# Nanobody variants against a PadR-family protein

The target was a transcription regulator PadR N-terminal domain-containing protein from Bacillota, and the binder was a nanobody of 118 residues.

Target sequence: MSITADIIRGHTETIILANLMEHDSYGYQINKDILRKTDNRYELKEATLYTAFRRLEQAGYITAYWGDEKVGARRRYYSITQEGRKACERGLREWKEAKAMIDRLLEPAQ

Starting nanobody: EVQLVESGGGVVQPGRSLRLSCAASGFPIRYWYMHWVRQAPGKGLEWIGNIQFLGITKYNPSLKSLVTISRDDSTNTLYLQMNSLRAEDTAIYYCARLYKVRGQGTYWGKGTLVTVSS

Predicted starting complex, target first:
């Protein structure tokens, strides 16, 4: 397992929350968005995704509802809560701080 | 209750700059995508740009060099700075909280009129 995959997996919950910041979504679509954003290089395993949804629901960061689309199969949609939006900001800020620290440690000469 | 109230519109001479404000209440704007949209007389809606929850901004490519979106989280206020105004910038300017796809929570302000004329 690559270091890149390990780093992404460690941020799974924040990645899901970030995808829900602009609109509601469902598991399949979230993974398609991840594939698109990573140029088809990364996707979450279904088990990882389901575990993350459960944790986020238990924490009160997302809620679920069944879609009411006229066409196609009914999907389980997720909507980010106000607490989820706050958690997303915290996770992204923590990543930004960690990245800046790692970048400084990896700089050869400054 | 979510409310968005634009202000700062009025008559302004060509070539001048103008800053519009959008006072938001009922939610913290820092955690949402916030948008500016305008509608010129007799025309459809034109998206100007947004500011995202981390402060990243995106702009309509045709307007990118002329506008700047910012916010003040402490006053819960969204801003649109417009430079080098021309007659074609005459429009009603709206701020909006847009949340698409099954989204409850799409809200528009009432708009503020900007008229660019001599």
């Amino acid at each position: 397992m690559s270091i890149t995959a390990d780093i992404i997996r460690g941020h799974t919950e924040t990645i899901i929350l970030a995808n829900l910041m602009e609109h509601d979504s469902y598991g399949y679509q979230i993974n398609k968005d991840i594939l698109r954003k990573t140029d088809n290089r990364y996707e979450l395993k279904e088990a990882t995704l389901y575990t993350a949804f459960r944790r986020l629901e238990q924490a009160g960061y997302i809620t679920a509802y069944w879609g009411d689309e006229k066409v196609g199969a009914r999907r389980r949609y997720y909507s980010i809560t106000q607490e989820g939006r706050k958690a997303c900001e915290r996770g992204l800020r923590e990543w930004k701080e960690a990245k800046a620290m790692i970048d400084r440690l990896l700089e050869p000469a400054q | 209750e979510v409310q968005l109230v634009e202000s700062g519109g009025g008559v302004v001479q060509p070539g001048r700059s103008l800053r519009l404000s959008c006072a938001a209440s009922g939610f913290p704007i820092r955690y949402w995508y916030m948008h500016w949209v305008r509608q010129a007389p007799g025309k459809g809606l034109e998206w100007i740009g947004n500011i995202q929850f981390l402060g990243i901004t995106k702009y309509n490519p045709s307007l990118k060099s002329l506008v700047t979106i910012s916010r003040d989280d402490s006053t819960n206020t969204l801003y649109l700075q417009m430079n080098s105004l021309r007659a074609e910038d005459t429009a009603i300017y709206y701020c909006a909280r847009l949340y698409k796809v099954r989204g409850q929570g799409t809200y528009w302000g009432k708009g503020t009129l900007v008229t660019v004329s001599s």

Residues are numbered sequentially along each chain, without an antibody scheme. All structures and binding effects described here were computed, not measured.

The site had two parts. On one side, target helices presented M21, R85, K86, C88, E89 and L92 to the binder's CDR1 and CDR2 loops. On the other, the target loop of E22, H23 and D24 faced CDR3, with strand residues Y65, S79 and I80 nearby. Each candidate was compared with the baseline, meaning the best design up to that point.

## Candidate 1: Y99L

The binder was changed by Y99L in CDR3, and predicted binding was severely impaired. The tyrosine had lain along target E22, H23 and D24, hydrogen bonding to the backbone of L20, H23 and D24 and to the D24 side chain. A leucine side chain cannot make such bonds, which may explain the loss, although the variant could not be placed reliably.

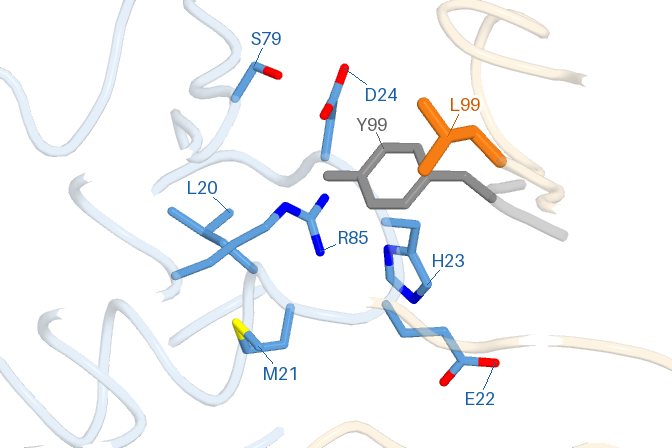
Y99L, with the old side chain gray, the new one orange and target residues, including L20, E22, H23 and D24, blue. In every panel, a dashed line is a polar contact in that particular model; the text goes by what most predictions agree on, which may be fewer bonds.

## Candidate 2: Y31V+R102E

According to the prediction, Y31V+R102E bound worse than the baseline. In CDR1, Y31 had rested against target R85, K86 and E89, with a hydrogen bond to E89, while R102 in CDR3 met target Y65. The new pose was uncertain. Either the smaller valine or an added negative charge near the acidic target loop could have been responsible.

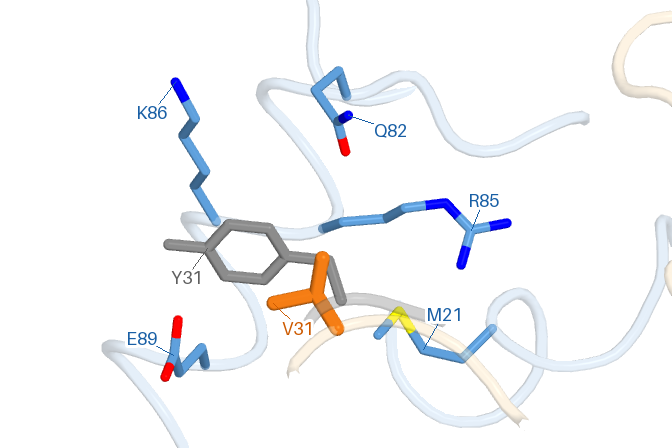
Y31V beside target R85, K86 and E89.

## Candidate 3: Y99K+R102S

Judged against the baseline, Y99K+R102S conferred little change in predicted binding. Lysine formed a salt bridge and a backbone hydrogen bond with target D24 and also bonded to S79. Serine lost the contact with target Y65, but binder K100 now reached Y65 and D24, and binder V101 met H23. These contacts plausibly offset the losses. The starting design remained the baseline.

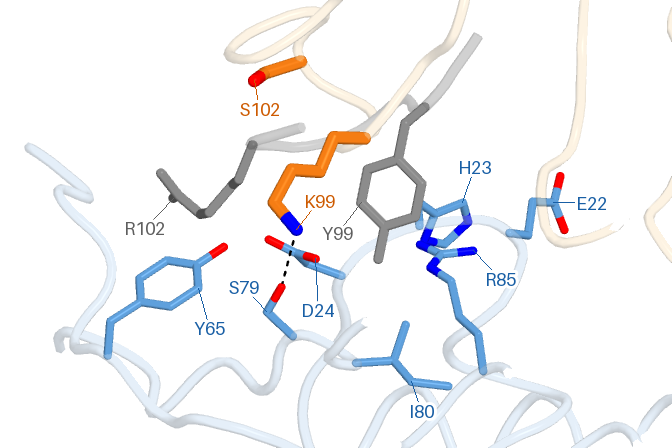
Y99K+R102S with target D24, Y65 and S79.

## Candidate 4: L98N+Q104H

After L98N+Q104H, both in CDR3, modelled binding improved. Position 98 only grazed target E22 with either residue. Q104 had lacked a stable partner, whereas histidine hydrogen bonded to target D24, S79 and the I80 backbone. Binder Y99 gave up part of its hold on the target loop, while V101 and R102 gained contacts there. Histidine made the more visible difference, but the pairing left the credit unassigned. Both changes were carried forward.

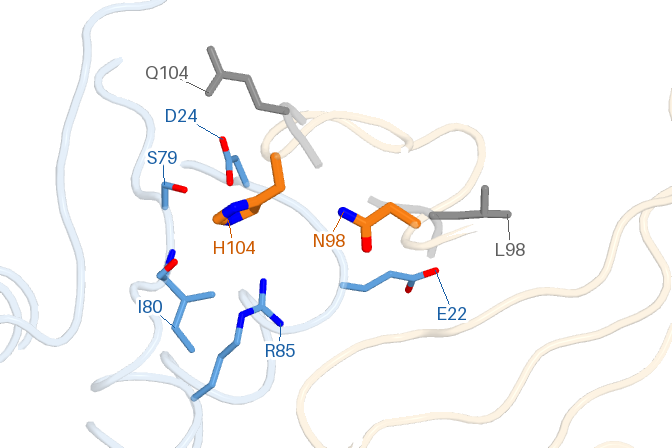
L98N+Q104H among target E22, D24, S79 and I80.

## Candidate 5: V101G

Built from this baseline, the V101G variant was predicted to be much the weaker binder. Valine had sat against target E22 and H23; glycine merely brushed H23, and neighboring binder R102 lost contacts with target D24 and Y65. In this background, the valine apparently helped seat CDR3, and it stayed.

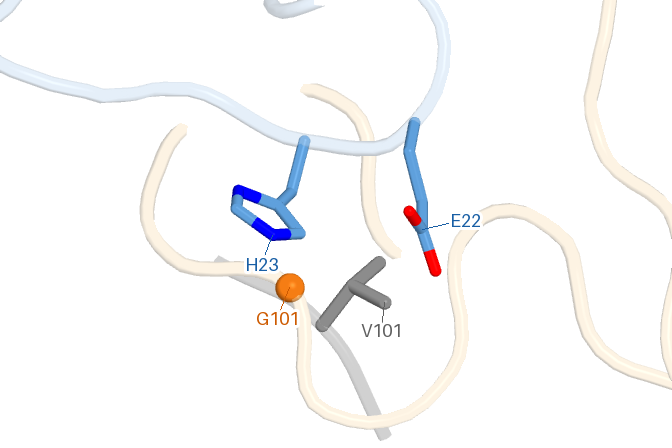
V101G next to target E22 and H23.

## Candidate 6: F53L

The binder was changed by F53L in CDR2, and a large enhancement of predicted binding followed. Leucine kept the ring's contacts with target M21, C88 and L92 and added E89. Binder L54 also reached E89, and binder H35 hydrogen bonded to target E22. A smaller hydrophobic side chain may have let the nanobody settle better against the helices.

There were apparent costs: binder Y31 lost its hydrogen bond to E89, R102 let go of D24, and R30 approached the like-charged target R93. F53L joined the baseline.

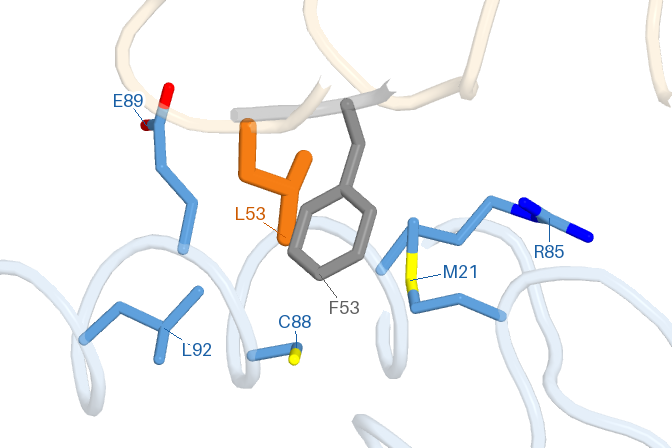
F53L against target M21, C88, E89 and L92.

## Candidate 7: L53I

The prediction had the L53I variant binding worse than the baseline. Isoleucine still touched target M21, E89 and L92 but missed C88. The two residues are isomers, so shape was the likely cause: isoleucine branches closer to the backbone and fills the space differently.

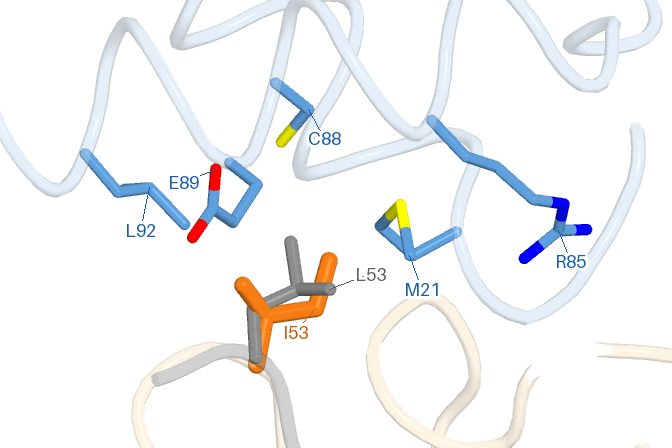
L53I with target M21, C88, E89 and L92.

## Candidate 8: L54Y+V101N

Relative to the baseline, L54Y+V101N conferred greatly diminished binding in the model. In CDR2, L54 had covered target E89, L92 and R93; tyrosine traded E89 for K96. V101 by now had no lasting contact, and asparagine in its place touched target H23. The bulky ring may have suited the helix poorly, but neither change was tested alone, and the contacts did not explain so large a drop.

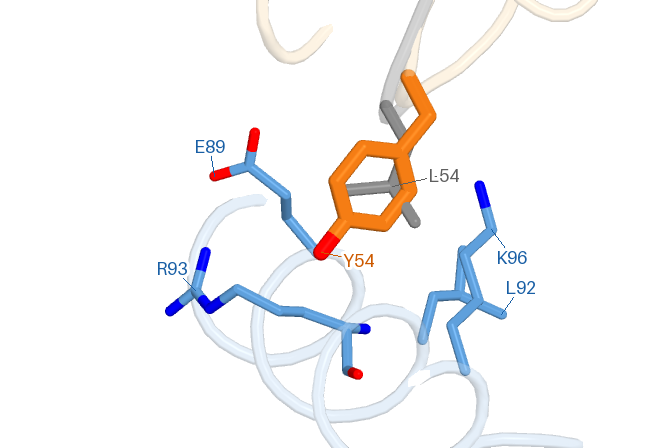
L54Y along target E89, L92, R93 and K96.

## Candidate 9: V101G+R102G

Predicted binding after V101G+R102G remained comparable, and the baseline stood. Binder R102 lost a contact with target Y77, and the glycines only skimmed the loop around target E22. V101G had been costly in candidate 5, when valine was engaged with that loop. Here it had no firm contact to lose, which may account for the difference.

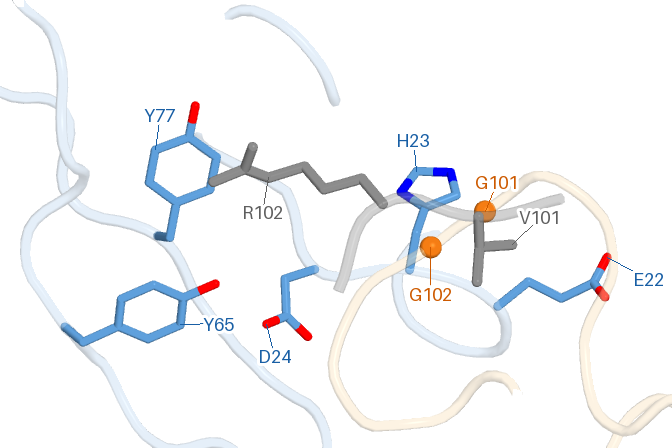
V101G+R102G with target E22, H23, Y65 and Y77.

## Candidate 10: P28I+N98D

The P28I+N98D variant was computed to be a far weaker binder than its parent. In CDR1, isoleucine lost the proline's contact with target Q82. Aspartate at 98 left target E22 for a salt bridge with R85, and the bond from binder H35 to E22 disappeared. Repulsion from E22 or the loss of proline's rigidity could each have outweighed the new salt bridge.

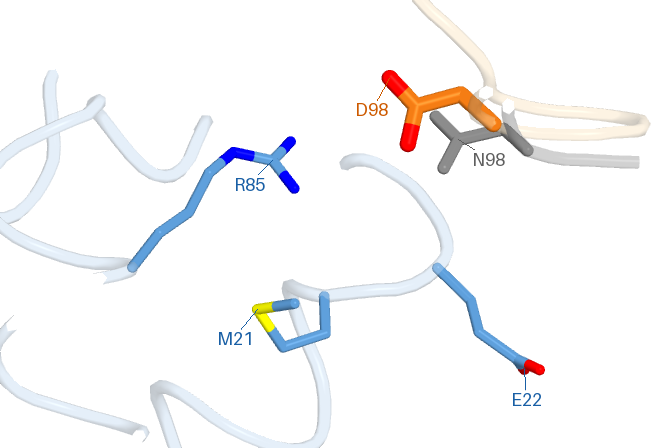
N98D near target M21, E22 and R85.

## Candidate 11: N98L+V101G

The binder was changed by N98L+V101G, which enhanced predicted binding. Neither residue did much directly: the restored leucine lay at the edge of target E22, and glycine at the edge of D24. Binder Y99, however, gained contact with target M21, E22 and H23. The pair may therefore have acted through the shape of CDR3, allowing the tyrosine to lie closer. Both changes entered the baseline.

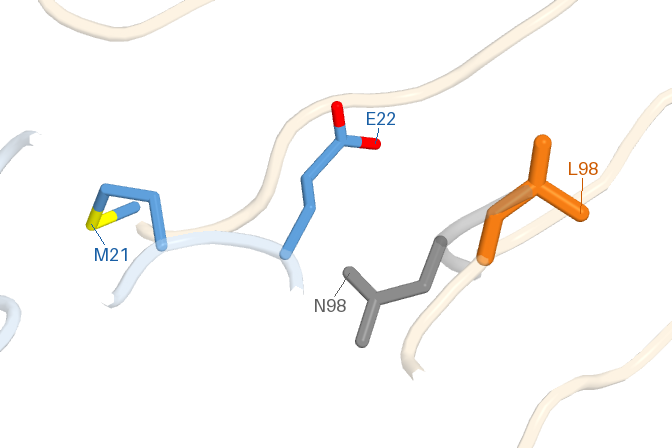
N98L beside target M21 and E22.

## Candidate 12: Y31E+H104Y

According to the prediction, Y31E+H104Y bound far worse than the baseline. Glutamate kept contact with target K86 and bonded to Q82, but it lost the hold on R85 and put a negative charge beside E89. Tyrosine at 104 preserved the bond to the target I80 backbone and also reached T81 and Q82. Position 31 was the likelier culprit, though this was not isolated.

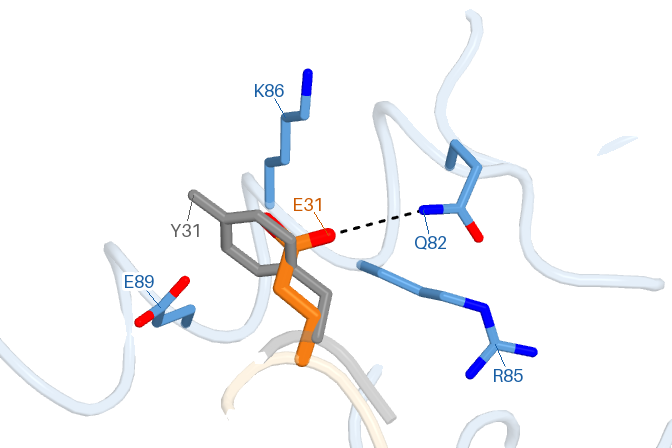
Y31E facing target Q82, R85, K86 and E89.

## Candidate 13: H104Q

Judged against the baseline, H104Q made no clear difference to expected binding. Glutamine kept the hydrogen bond to the target I80 backbone and added bonds to S79 and R85, while binder H35 lost E22 and Y99 lost its packing against D24. Unengaged in the starting design, glutamine seemed an adequate polar partner in this setting. Histidine was retained.

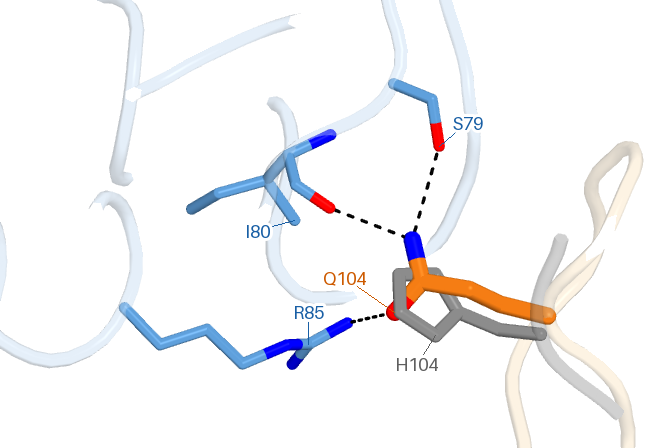
H104Q with target S79, I80 and R85.

## Candidate 14: Q52W+H104Q

After Q52W+H104Q, computed binding stayed about level. In CDR2, Q52 had made no persistent contact, whereas tryptophan reached target A18, M21 and L92. Glutamine at 104 bonded as in the previous candidate. Since H104Q alone was also neutral, the extra hydrophobic contact appeared to add little, and neither change was kept.

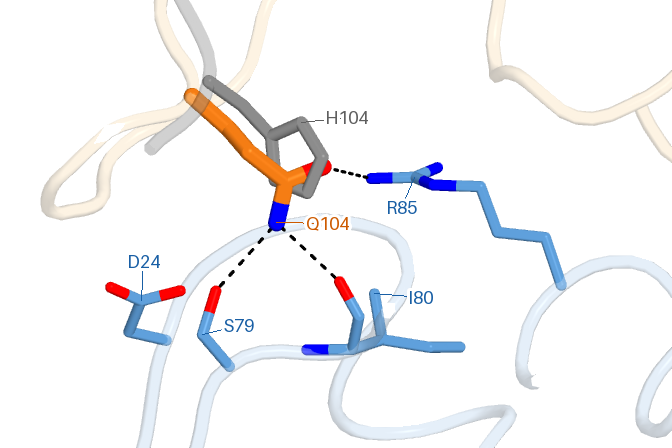
H104Q near target D24, S79, I80 and R85.

## Candidate 15: R102G

The R102G variant, built from the same baseline, was predicted to bind neither more nor less strongly. Glycine gave up the arginine's contact with target Y65 but kept the hydrogen bond to D24. That bond came from the binder's backbone, which probably made the side chain dispensable.

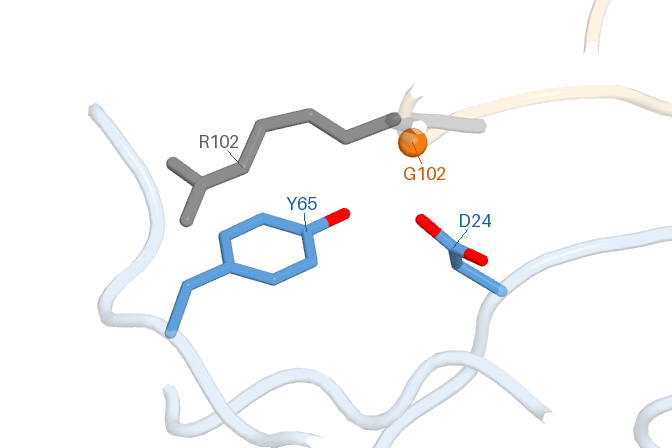
R102G beside target D24 and Y65.

## Candidate 16: Y31W

Changing the binder by Y31W had no net effect on predicted binding. Tryptophan reproduced the tyrosine's contacts with target R85, K86 and E89, kept the backbone hydrogen bond to R85, and added a bond to E89. Either aromatic ring seemed able to cover the carbon-rich stems of these charged residues. Tyrosine stayed.

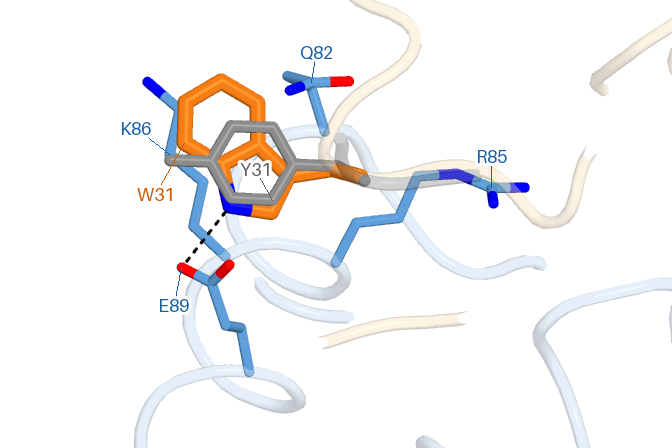
Y31W against target R85, K86 and E89.

## Candidate 17: Y99K

In the model, the Y99K variant bound much as the baseline did. Lysine still touched target E22 and H23, lost M21 and I80, and formed a salt bridge with D24 and a hydrogen bond to S79. It also came near the positive target R85, and binder H104 lost its bond to I80. Gains and losses apparently balanced, as in candidate 3, and the change was not kept.

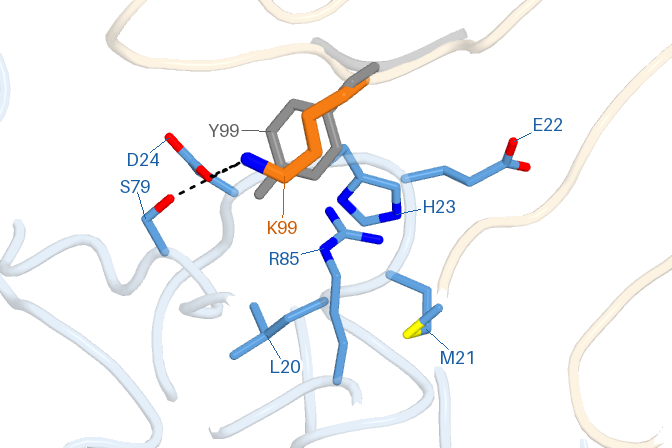
Y99K among target E22, H23, D24, S79 and R85.

## Candidate 18: R102V+H104G

Compared with the baseline, R102V+H104G left predicted binding essentially unchanged. Valine maintained both the backbone bond to target D24 and the contact with Y65. Glycine at 104 lost the bond to target I80, but the backbone of binder G103 bonded to S79, perhaps in compensation. The baseline was retained.

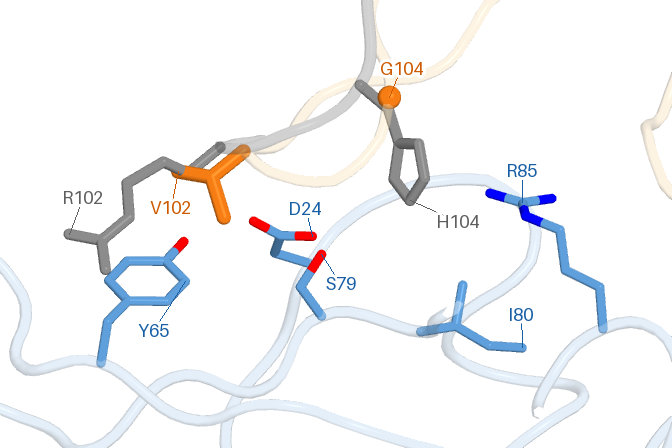
R102V+H104G with target D24, Y65, S79 and I80.

## Candidate 19: L54F+Y99V

Modelled binding after L54F+Y99V deteriorated sharply. Phenylalanine kept the leucine's contacts with target E89, L92 and R93 and added K96. Valine at 99 touched only target E22, giving up M21, H23, I80 and the hydrogen bonds to D24. That loss offered the simpler explanation, although a ring at 54 had also been part of the poorly ranked candidate 8.

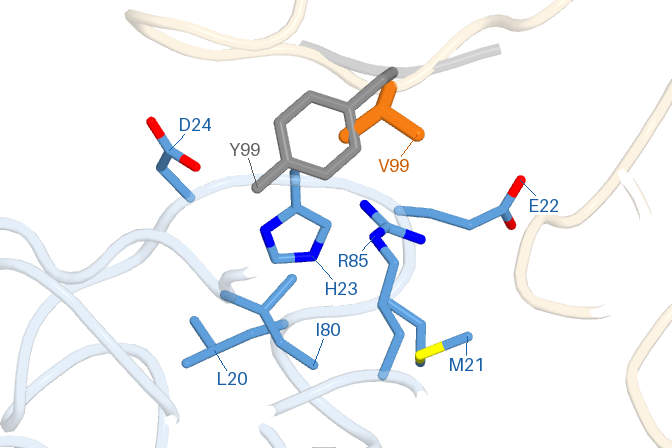
Y99V with target M21, E22, H23, D24 and I80.

## The final design: F53L+V101G+Q104H

The best design overall was candidate 11, predicted to bind far better than the start, with a confidently modelled interface. Position 98 had returned to leucine, leaving F53L, V101G and Q104H as the net changes.

Final nanobody: EVQLVESGGGVVQPGRSLRLSCAASGFPIRYWYMHWVRQAPGKGLEWIGNIQLLGITKYNPSLKSLVTISRDDSTNTLYLQMNSLRAEDTAIYYCARLYKGRGHGTYWGKGTLVTVSS

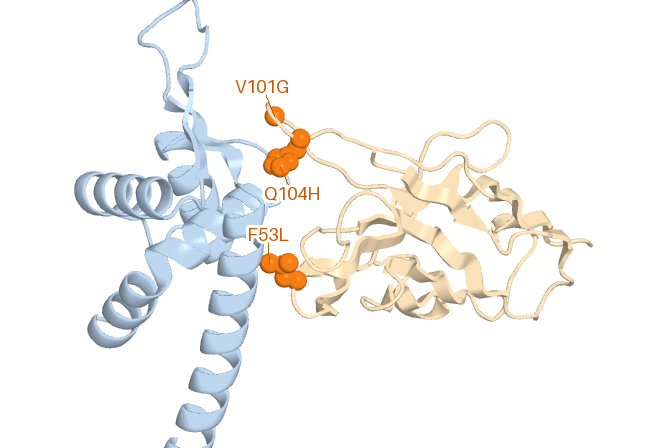
The whole final complex, with the target pale blue, the binder pale orange and the side chains that differ from the start as orange spheres.

## What this target wants from a binder

On the helical side, the predictions favored leucine at binder position 53, fitted against target M21, C88, E89 and L92, over both phenylalanine and isoleucine. They favored an aromatic residue at 31, either tyrosine or tryptophan, lying across target R85, K86 and E89. Binder L54 covered the helix around L92, R30 formed a salt bridge with E89, and W32, Y33 and H35 added contacts with target R85, M21 and E22.

At the acidic loop, they favored a long side chain at binder position 99 that could donate a hydrogen bond to target D24: tyrosine or lysine. Binder K100 and R102 bonded to this loop through their backbones. The side chains at 102 and 104 were largely replaceable in the final background, while glycine at 101 was acceptable only in designs where valine had already lost its contacts.

The predictions argued against leucine at 99. With less certainty, because the changes came in pairs, they also disfavored valine at 99, valine or glutamate at 31, aromatic rings at 54, and aspartate at 98 near target E22. Added contacts alone did not ensure better predicted binding; fit and the effect on neighboring residues appeared to matter more.